Biochemist: A lysine projects from a helix of the target, a rosid (+)-neomenthol dehydrogenase-like protein, and meets the backbone of an antibody loop. How does this Fv sit around it?

Target: MGETAKRYAVVTGANKGIGFEIVKQLASAGIKVVLTARDEKRGLHALQTLKTYGLSDFVAFHQLDVADDASVASLADFVKSQFGKLDILV

Starting Fv: VH: QVQLVQSGAEVKKPGSSVKVSCKASGGTSRYYVISWVRQAPGQGLEYLGSVIMTYGVTNYNKKFKGRVTITADKSTSTAYMELSSLRSEDTAVYYCARSDITGISESYNGPYWGQGTMVTVSS VL: DVVMTQSPLSLPVTLGQPASISCRSSQSLLGVEGDSSLNWFQQRPGQSPRRLIYKASNRASGVPDRFSGSGSGTDFTLKISRVEAEDVGVYYCMQDKFLPLTFGQGTKLEIK

The predicted pose of the binder on its target:
Amino acid sequence: MGETAKRYAVVTGANKGIGFEIVKQLASAGIKVVLTARDEKRGLHALQTLKTYGLSDFVAFHQLDVADDASVASLADFVKSQFGKLDILV
Amino acid sequence: QVQLVQSGAEVKKPGSSVKVSCKASGGTSRYYVISWVRQAPGQGLEYLGSVIMTYGVTNYNKKFKGRVTITADKSTSTAYMELSSLRSEDTAVYYCARSDITGISESYNGPYWGQGTMVTVSS
Amino acid sequence: DVVMTQSPLSLPVTLGQPASISCRSSQSLLGVEGDSSLNWFQQRPGQSPRRLIYKASNRASGVPDRFSGSGSGTDFTLKISRVEAEDVGVYYCMQDKFLPLTFGQGTKLEIK
């Protein structure tokens, strides 16, 4: 059960490049973000990098392979349990 | 329940290197961080760097850039910190500390501290 | 790097009297839940640091209720309502919002 006034986002392919910059911008705006990546190591590296900016409190990592139904289902369960809703999908 | 056991005290000459180990046991978090912090005699606490144990993801305090190397051996749950090009001002107690990685809204757990490893650098 | 500034650096206190330690950060430590990523540690002579307070005001498990933390953002205080002999040691604030982790200089508490 999340706070109804707060906005929640999921960003696919977000451990580097444009996705990572989107995570930075959303987190800087106070939006809670799930940073997703196929590779857990790369996702955790991205979280560590966000902590150098003081943004890691706004960001959680969850593994996602968009071609894997079990991976997609696992993310959906995580979002439901942690946020209860989703406002932004990138 | 979480325990961190560090390797024993070391006496080193200037210009050499030291490698301190930190073995973690207990705990239930899927991901956790071992951080390294030192304390010179009569001085305060200073962060050296950290490693996420599962995947060896590191962060270093830029103050020590090039001299600190932190590694992880996940099969033994042991982190290592190596400080090279030692100087007398590197004489300190070196601590490891464990913190668990949690989600956005999860409670912070830790840190749990090791017993410390005295490193003395003298001619 | 976030600079953590403690005052006083030396704190002689009479047994049974209150003590107060101030910590200021050079950047806001305020997090997404409205809490602040500020920790207080106690280091007794010859021992490893022990966490007293996390998120500015929450007592860690096993910490006596005479210890309390307050403050938000950049200004924080650790209070001991009634100092006991076992409280002798050095107290550190530490921020864990940013990397590198940074500590205050420490406050040495002594019994007069």

Structural biologist: The structures are modeled, so read every effect on binding as a prediction. With each chain numbered sequentially, that lysine is target K51, which meets CDR-L3. CDR-H1 and CDR-H2 cover the same helix from E40 to Q48, while CDR-L1 and CDR-H3 reach the region around target K32 and F58.

Biochemist: With that as the template, what does light-chain F98H do?

Structural biologist: Predicted binding is greatly reduced. This CDR-L3 phenylalanine rests against target Y53 and G54, and the variant has no reliable placement. The smaller, more polar histidine probably covers that patch poorly.

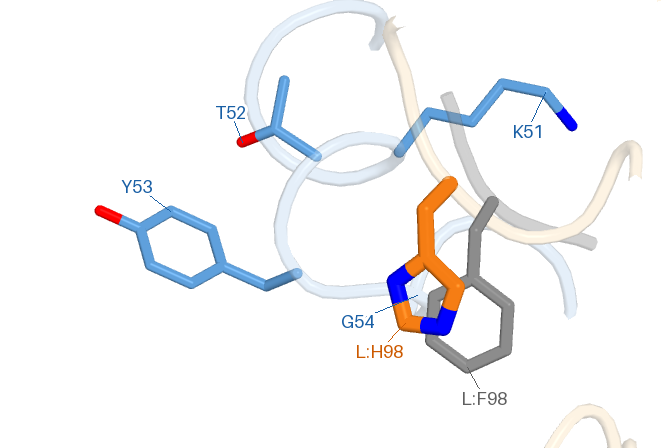
Light-chain F98H, with the old side chain gray, the new one orange, and target K51, T52, Y53 and G54 blue. In every panel, a dashed line is a polar contact in that particular model; the description keeps to bonds found in a majority of the models.

Biochemist: And light-chain E33W, in CDR-L1?

Structural biologist: It is predicted to bind worse. The glutamate forms salt bridges with target K6 and K32, despite lying near target E3. Tryptophan's position is uncertain, but it cannot supply that charge pairing.

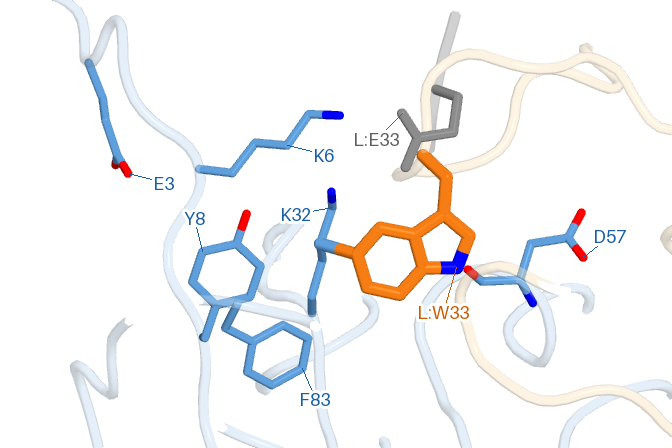
Light-chain E33W beside target E3, K6 and K32.

Biochemist: What about light-chain V32R/L99A?

Structural biologist: The pair is predicted to destabilize the complex severely. Light-chain V32 touches target K32, D57 and F58, and light-chain L99 lies against target Q48 and K51. No dependable arrangement emerges. Arginine may be repelled by nearby lysines and alanine may leave a gap, but their effects cannot be separated.

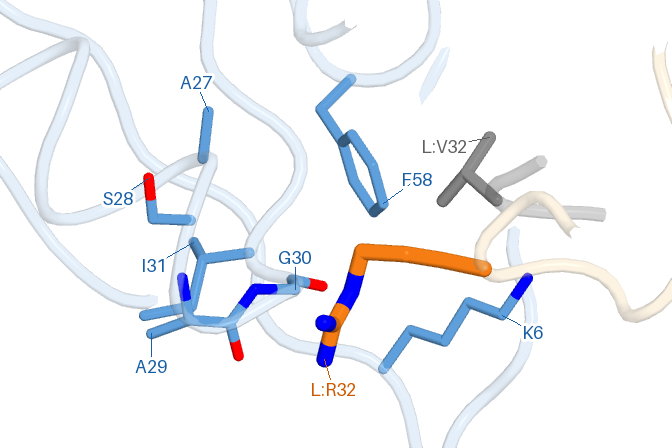
Light-chain V32R, overlaid on the template's pose, near target K6, I31 and F58.

Biochemist: How does heavy-chain Y55N fare in CDR-H2?

Structural biologist: It is predicted to diminish binding. The tyrosine hydrogen-bonds to target E40 and lies across K41 and L44. Asparagine, which cannot be placed with confidence, is probably too short to do both jobs.

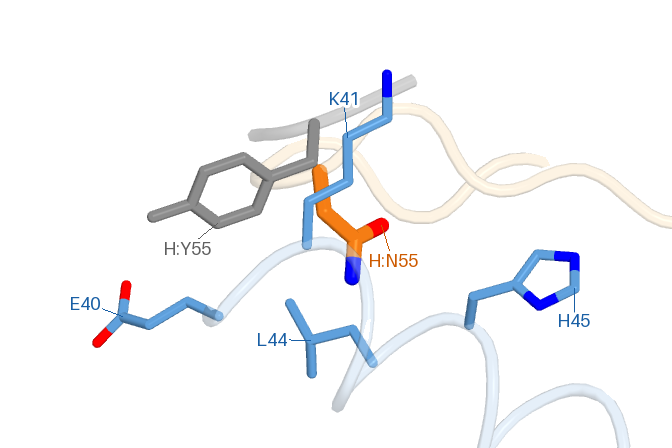
Heavy-chain Y55N, overlaid on the template's pose, with target E40, K41 and L44.

Biochemist: Next is heavy-chain E106D with light-chain V32N.

Structural biologist: Predicted binding is essentially unchanged, so the template stays. Heavy-chain E106 only grazes target Q82, and aspartate finds no lasting partner. The asparagine keeps valine's packing, trading a hydrogen bond with target K6 for one to the backbone of target D57.

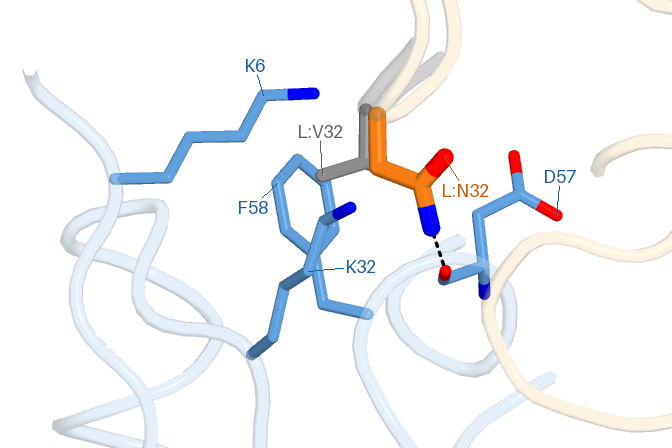
Light-chain V32N among target K6, K32, D57 and F58.

Biochemist: What happens with heavy-chain V57T?

Structural biologist: Predicted binding is reduced. This CDR-H2 valine nestles against target H45 and Q48. Threonine's contacts are unresolved, but its shape is similar, which suggests that a hydroxyl is unwelcome here.

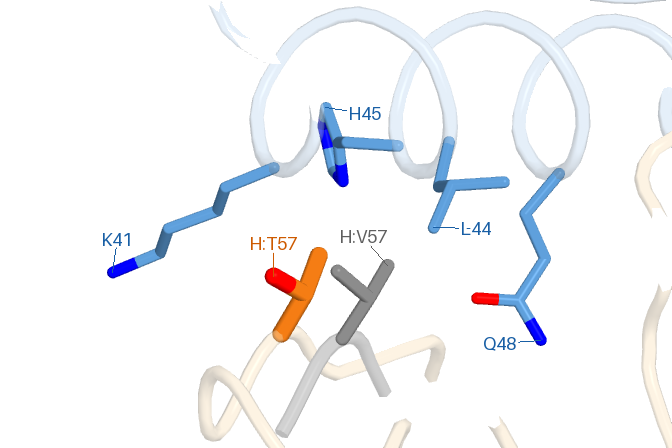
Heavy-chain V57T facing target L44, H45 and Q48.

Biochemist: And heavy-chain I104D, in CDR-H3?

Structural biologist: That variant is predicted to bind worse. Isoleucine sits against target K32, F58, V59, A60 and F83, a mostly nonpolar patch. Aspartate has no clear placement, plausibly because burying its charge is costly.

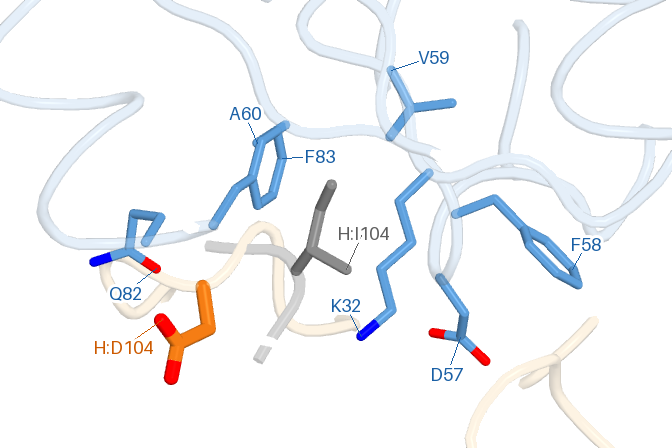
Heavy-chain I104D, overlaid on the template's pose, near target F58, A60 and F83.

Biochemist: Back in CDR-H2, what about heavy-chain V57Q?

Structural biologist: It is predicted to diminish binding sharply. Valine's fit against target H45 and Q48 gives way to an uncertain model. Glutamine is polar like threonine but longer, so crowding may add to the penalty.

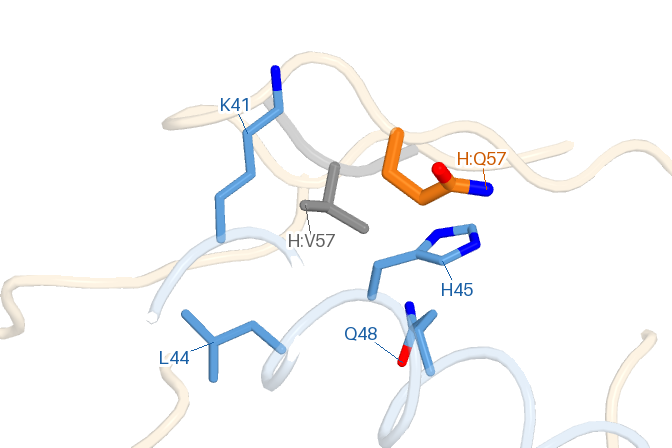
Heavy-chain V57Q alongside target H45 and Q48.

Biochemist: What does heavy-chain I104E give?

Structural biologist: Reduced predicted binding. Glutamate reaches farther than aspartate, yet finds no convincing position on the patch around target F58 and A60. Extra length apparently cannot replace isoleucine's nonpolar surface.

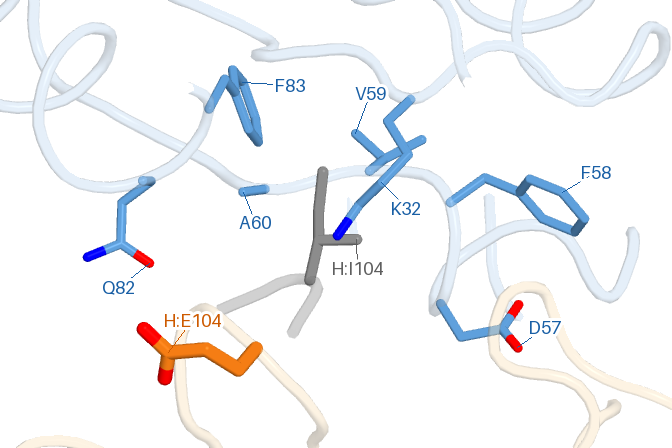
Heavy-chain I104E with target K32, F58, A60 and F83.

Biochemist: And light-chain V32S?

Structural biologist: Predicted binding is improved, and this becomes the template. Serine still touches target D57 and F58, and hydrogen-bonds with D57 through both its backbone and its side chain. Those bonds may outweigh the loss of valine's contacts with target K6 and K32, and of the hydrogen bond from light-chain K97 to target G54.

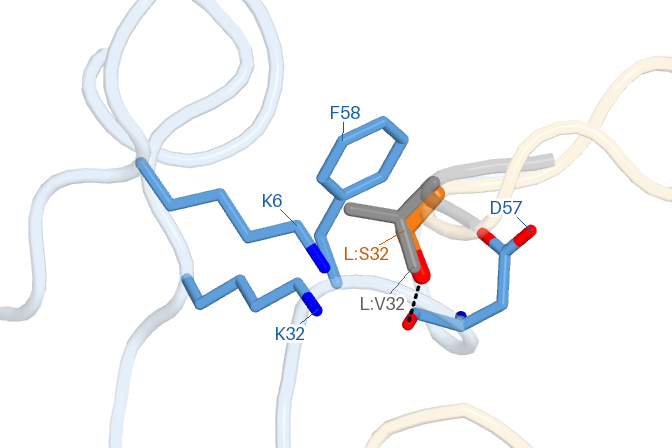
Light-chain V32S among target K6, K32, D57 and F58.

Biochemist: The next step is light-chain K97T/L99D.

Structural biologist: It is predicted to bind far worse. In the template, light-chain K97 touches target G54, while light-chain L99 lies along target Q48, K51 and T52 and bonds backbone to backbone with K51. The variant's arrangement is unreliable. Losing leucine's packing is a plausible cause, though neither edit is isolated.

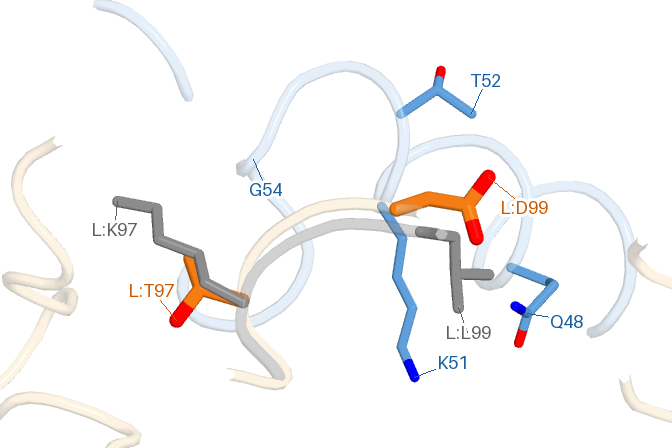
Light-chain K97T/L99D beside target Q48, K51, T52 and G54.

Biochemist: How about heavy-chain I104Q?

Structural biologist: The edit is predicted to destabilize the complex. Glutamine keeps none of isoleucine's contacts, and heavy-chain I52 and V57 come away from target L44 and Q48, respectively. Even uncharged polarity seems to suit this position poorly.

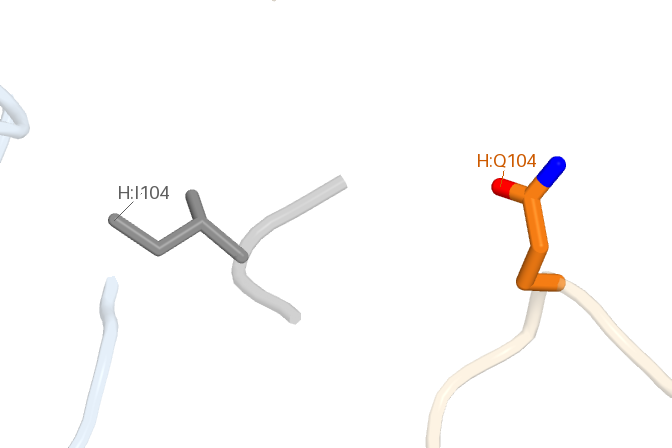
Heavy-chain I104Q, with the template overlaid on the new pose and no target residue close enough to draw.

Biochemist: Next door, what does heavy-chain G103Y do?

Structural biologist: It leaves predicted binding about the same and is not kept. Glycine only brushes target A60, whereas tyrosine lies against A60 and F78. The contacts do not explain why the added packing brings no gain.

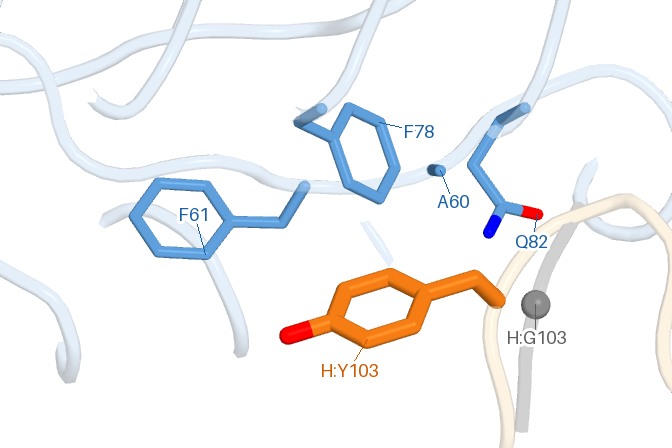
Heavy-chain G103Y near target A60, F61 and F78.

Biochemist: And heavy-chain I104L with light-chain L99F?

Structural biologist: Together they are predicted to diminish binding. The original residues meet the target around A60 and K51, respectively, and neither replacement can be positioned reliably. Both remain hydrophobic, so shape probably matters at one site or both.

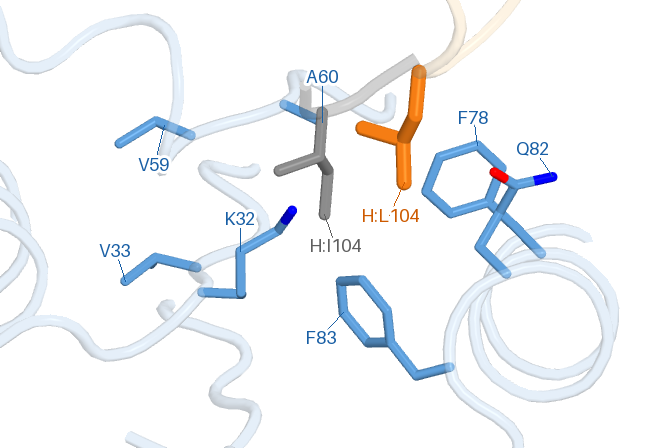
Heavy-chain I104L with target V59, A60, F78 and F83.

Biochemist: What comes of heavy-chain S107Y, also in CDR-H3?

Structural biologist: It is predicted to boost binding and joins the template. Serine has no stable partner, while tyrosine leans on target K51, probably along its hydrocarbon stem. Light-chain K97 also regains its bond to target G54 and forms a salt bridge with target D57. In exchange, heavy-chain I104 leaves target K32 and F83, and heavy-chain E106 approaches the like-charged D57.

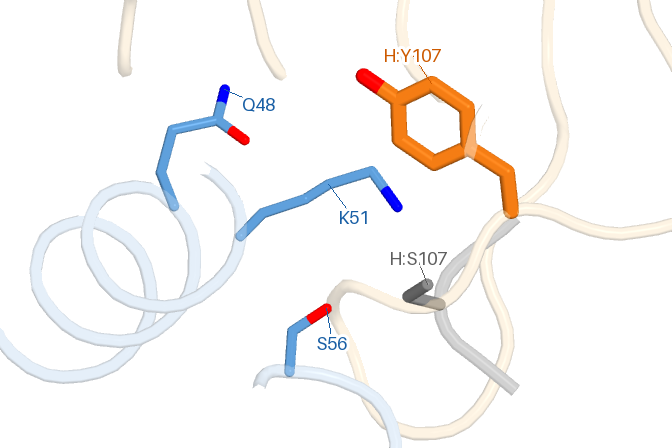
Heavy-chain S107Y beside target Q48, K51 and S56.

Biochemist: What about light-chain G31D, in CDR-L1?

Structural biologist: Predicted binding is greatly reduced. Glycine scarcely meets target D57, but aspartate presses a negative charge against it. That repulsion likely dominates, even though heavy-chain I104 gains packing on target F58 and F83 and heavy-chain E106 is no longer close to D57.

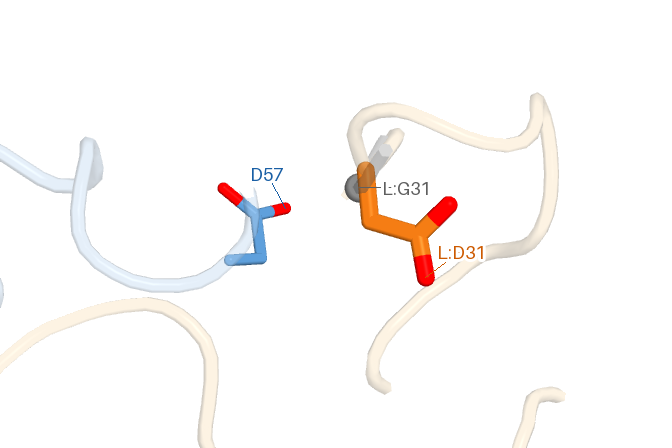
Light-chain G31D next to target D57.

Biochemist: And heavy-chain G103L/E106I?

Structural biologist: The pair is predicted to stabilize the complex greatly and is carried forward. Where glycine skims target V59 and A60, leucine contacts E40, L44 and F61, pairing its backbone with that of the strand residue F61. Isoleucine removes the charge beside target D57, settles against L47, K51 and S56, and bonds to K51 through its backbone.

Heavy-chain T58 and Y108 gain hydrogen bonds to target Q48. Heavy-chain Y107 swaps its K51 packing for a bond to target D57, and heavy-chain V57 loses some helix contact. Better nonpolar coverage and less repulsion may both contribute, but neither edit can be credited alone.

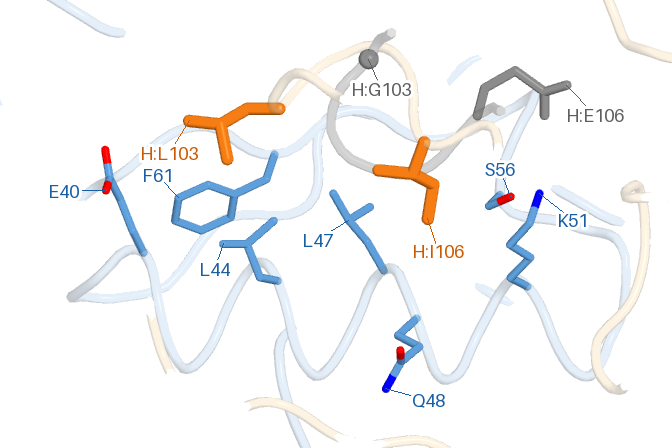
Heavy-chain G103L/E106I with target E40, L44, L47, K51, S56 and F61.

Biochemist: Which design ranks best overall?

Structural biologist: The one combining light-chain V32S with heavy-chain G103L/E106I/S107Y. It is predicted to bind far better than the start, with a confidently modeled interface.

Its sequence: VH: QVQLVQSGAEVKKPGSSVKVSCKASGGTSRYYVISWVRQAPGQGLEYLGSVIMTYGVTNYNKKFKGRVTITADKSTSTAYMELSSLRSEDTAVYYCARSDITLISIYYNGPYWGQGTMVTVSS VL: DVVMTQSPLSLPVTLGQPASISCRSSQSLLGSEGDSSLNWFQQRPGQSPRRLIYKASNRASGVPDRFSGSGSGTDFTLKISRVEAEDVGVYYCMQDKFLPLTFGQGTKLEIK

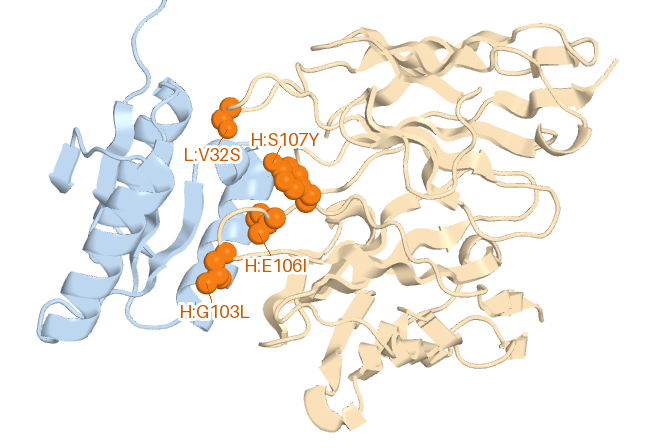
The whole final complex, with the target pale blue, the binder pale orange, and side chains that differ from the start as orange spheres.

Biochemist: So what does this target want from a binder?

Structural biologist: The predictions favor nonpolar and aromatic cover along the target helix from E40 to Y53. That means heavy-chain Y55 and a compact V57, heavy-chain L103 and I106 as a pair, and light-chain F98, probably with L99. Heavy-chain I104 supplies a hydrophobic side chain for the patch around target A60.

Around that core, they favor matched polar partners: heavy-chain R30 for target E40, light-chain E33 for target K32, and hydrogen bonds from light-chain S32 and heavy-chain Y107 to target D57. They disfavor polar replacements at heavy-chain 57 and 104, smaller polar residues in place of heavy-chain Y55 or light-chain F98, tryptophan at light-chain 33, and a negative charge at light-chain 31, facing target D57.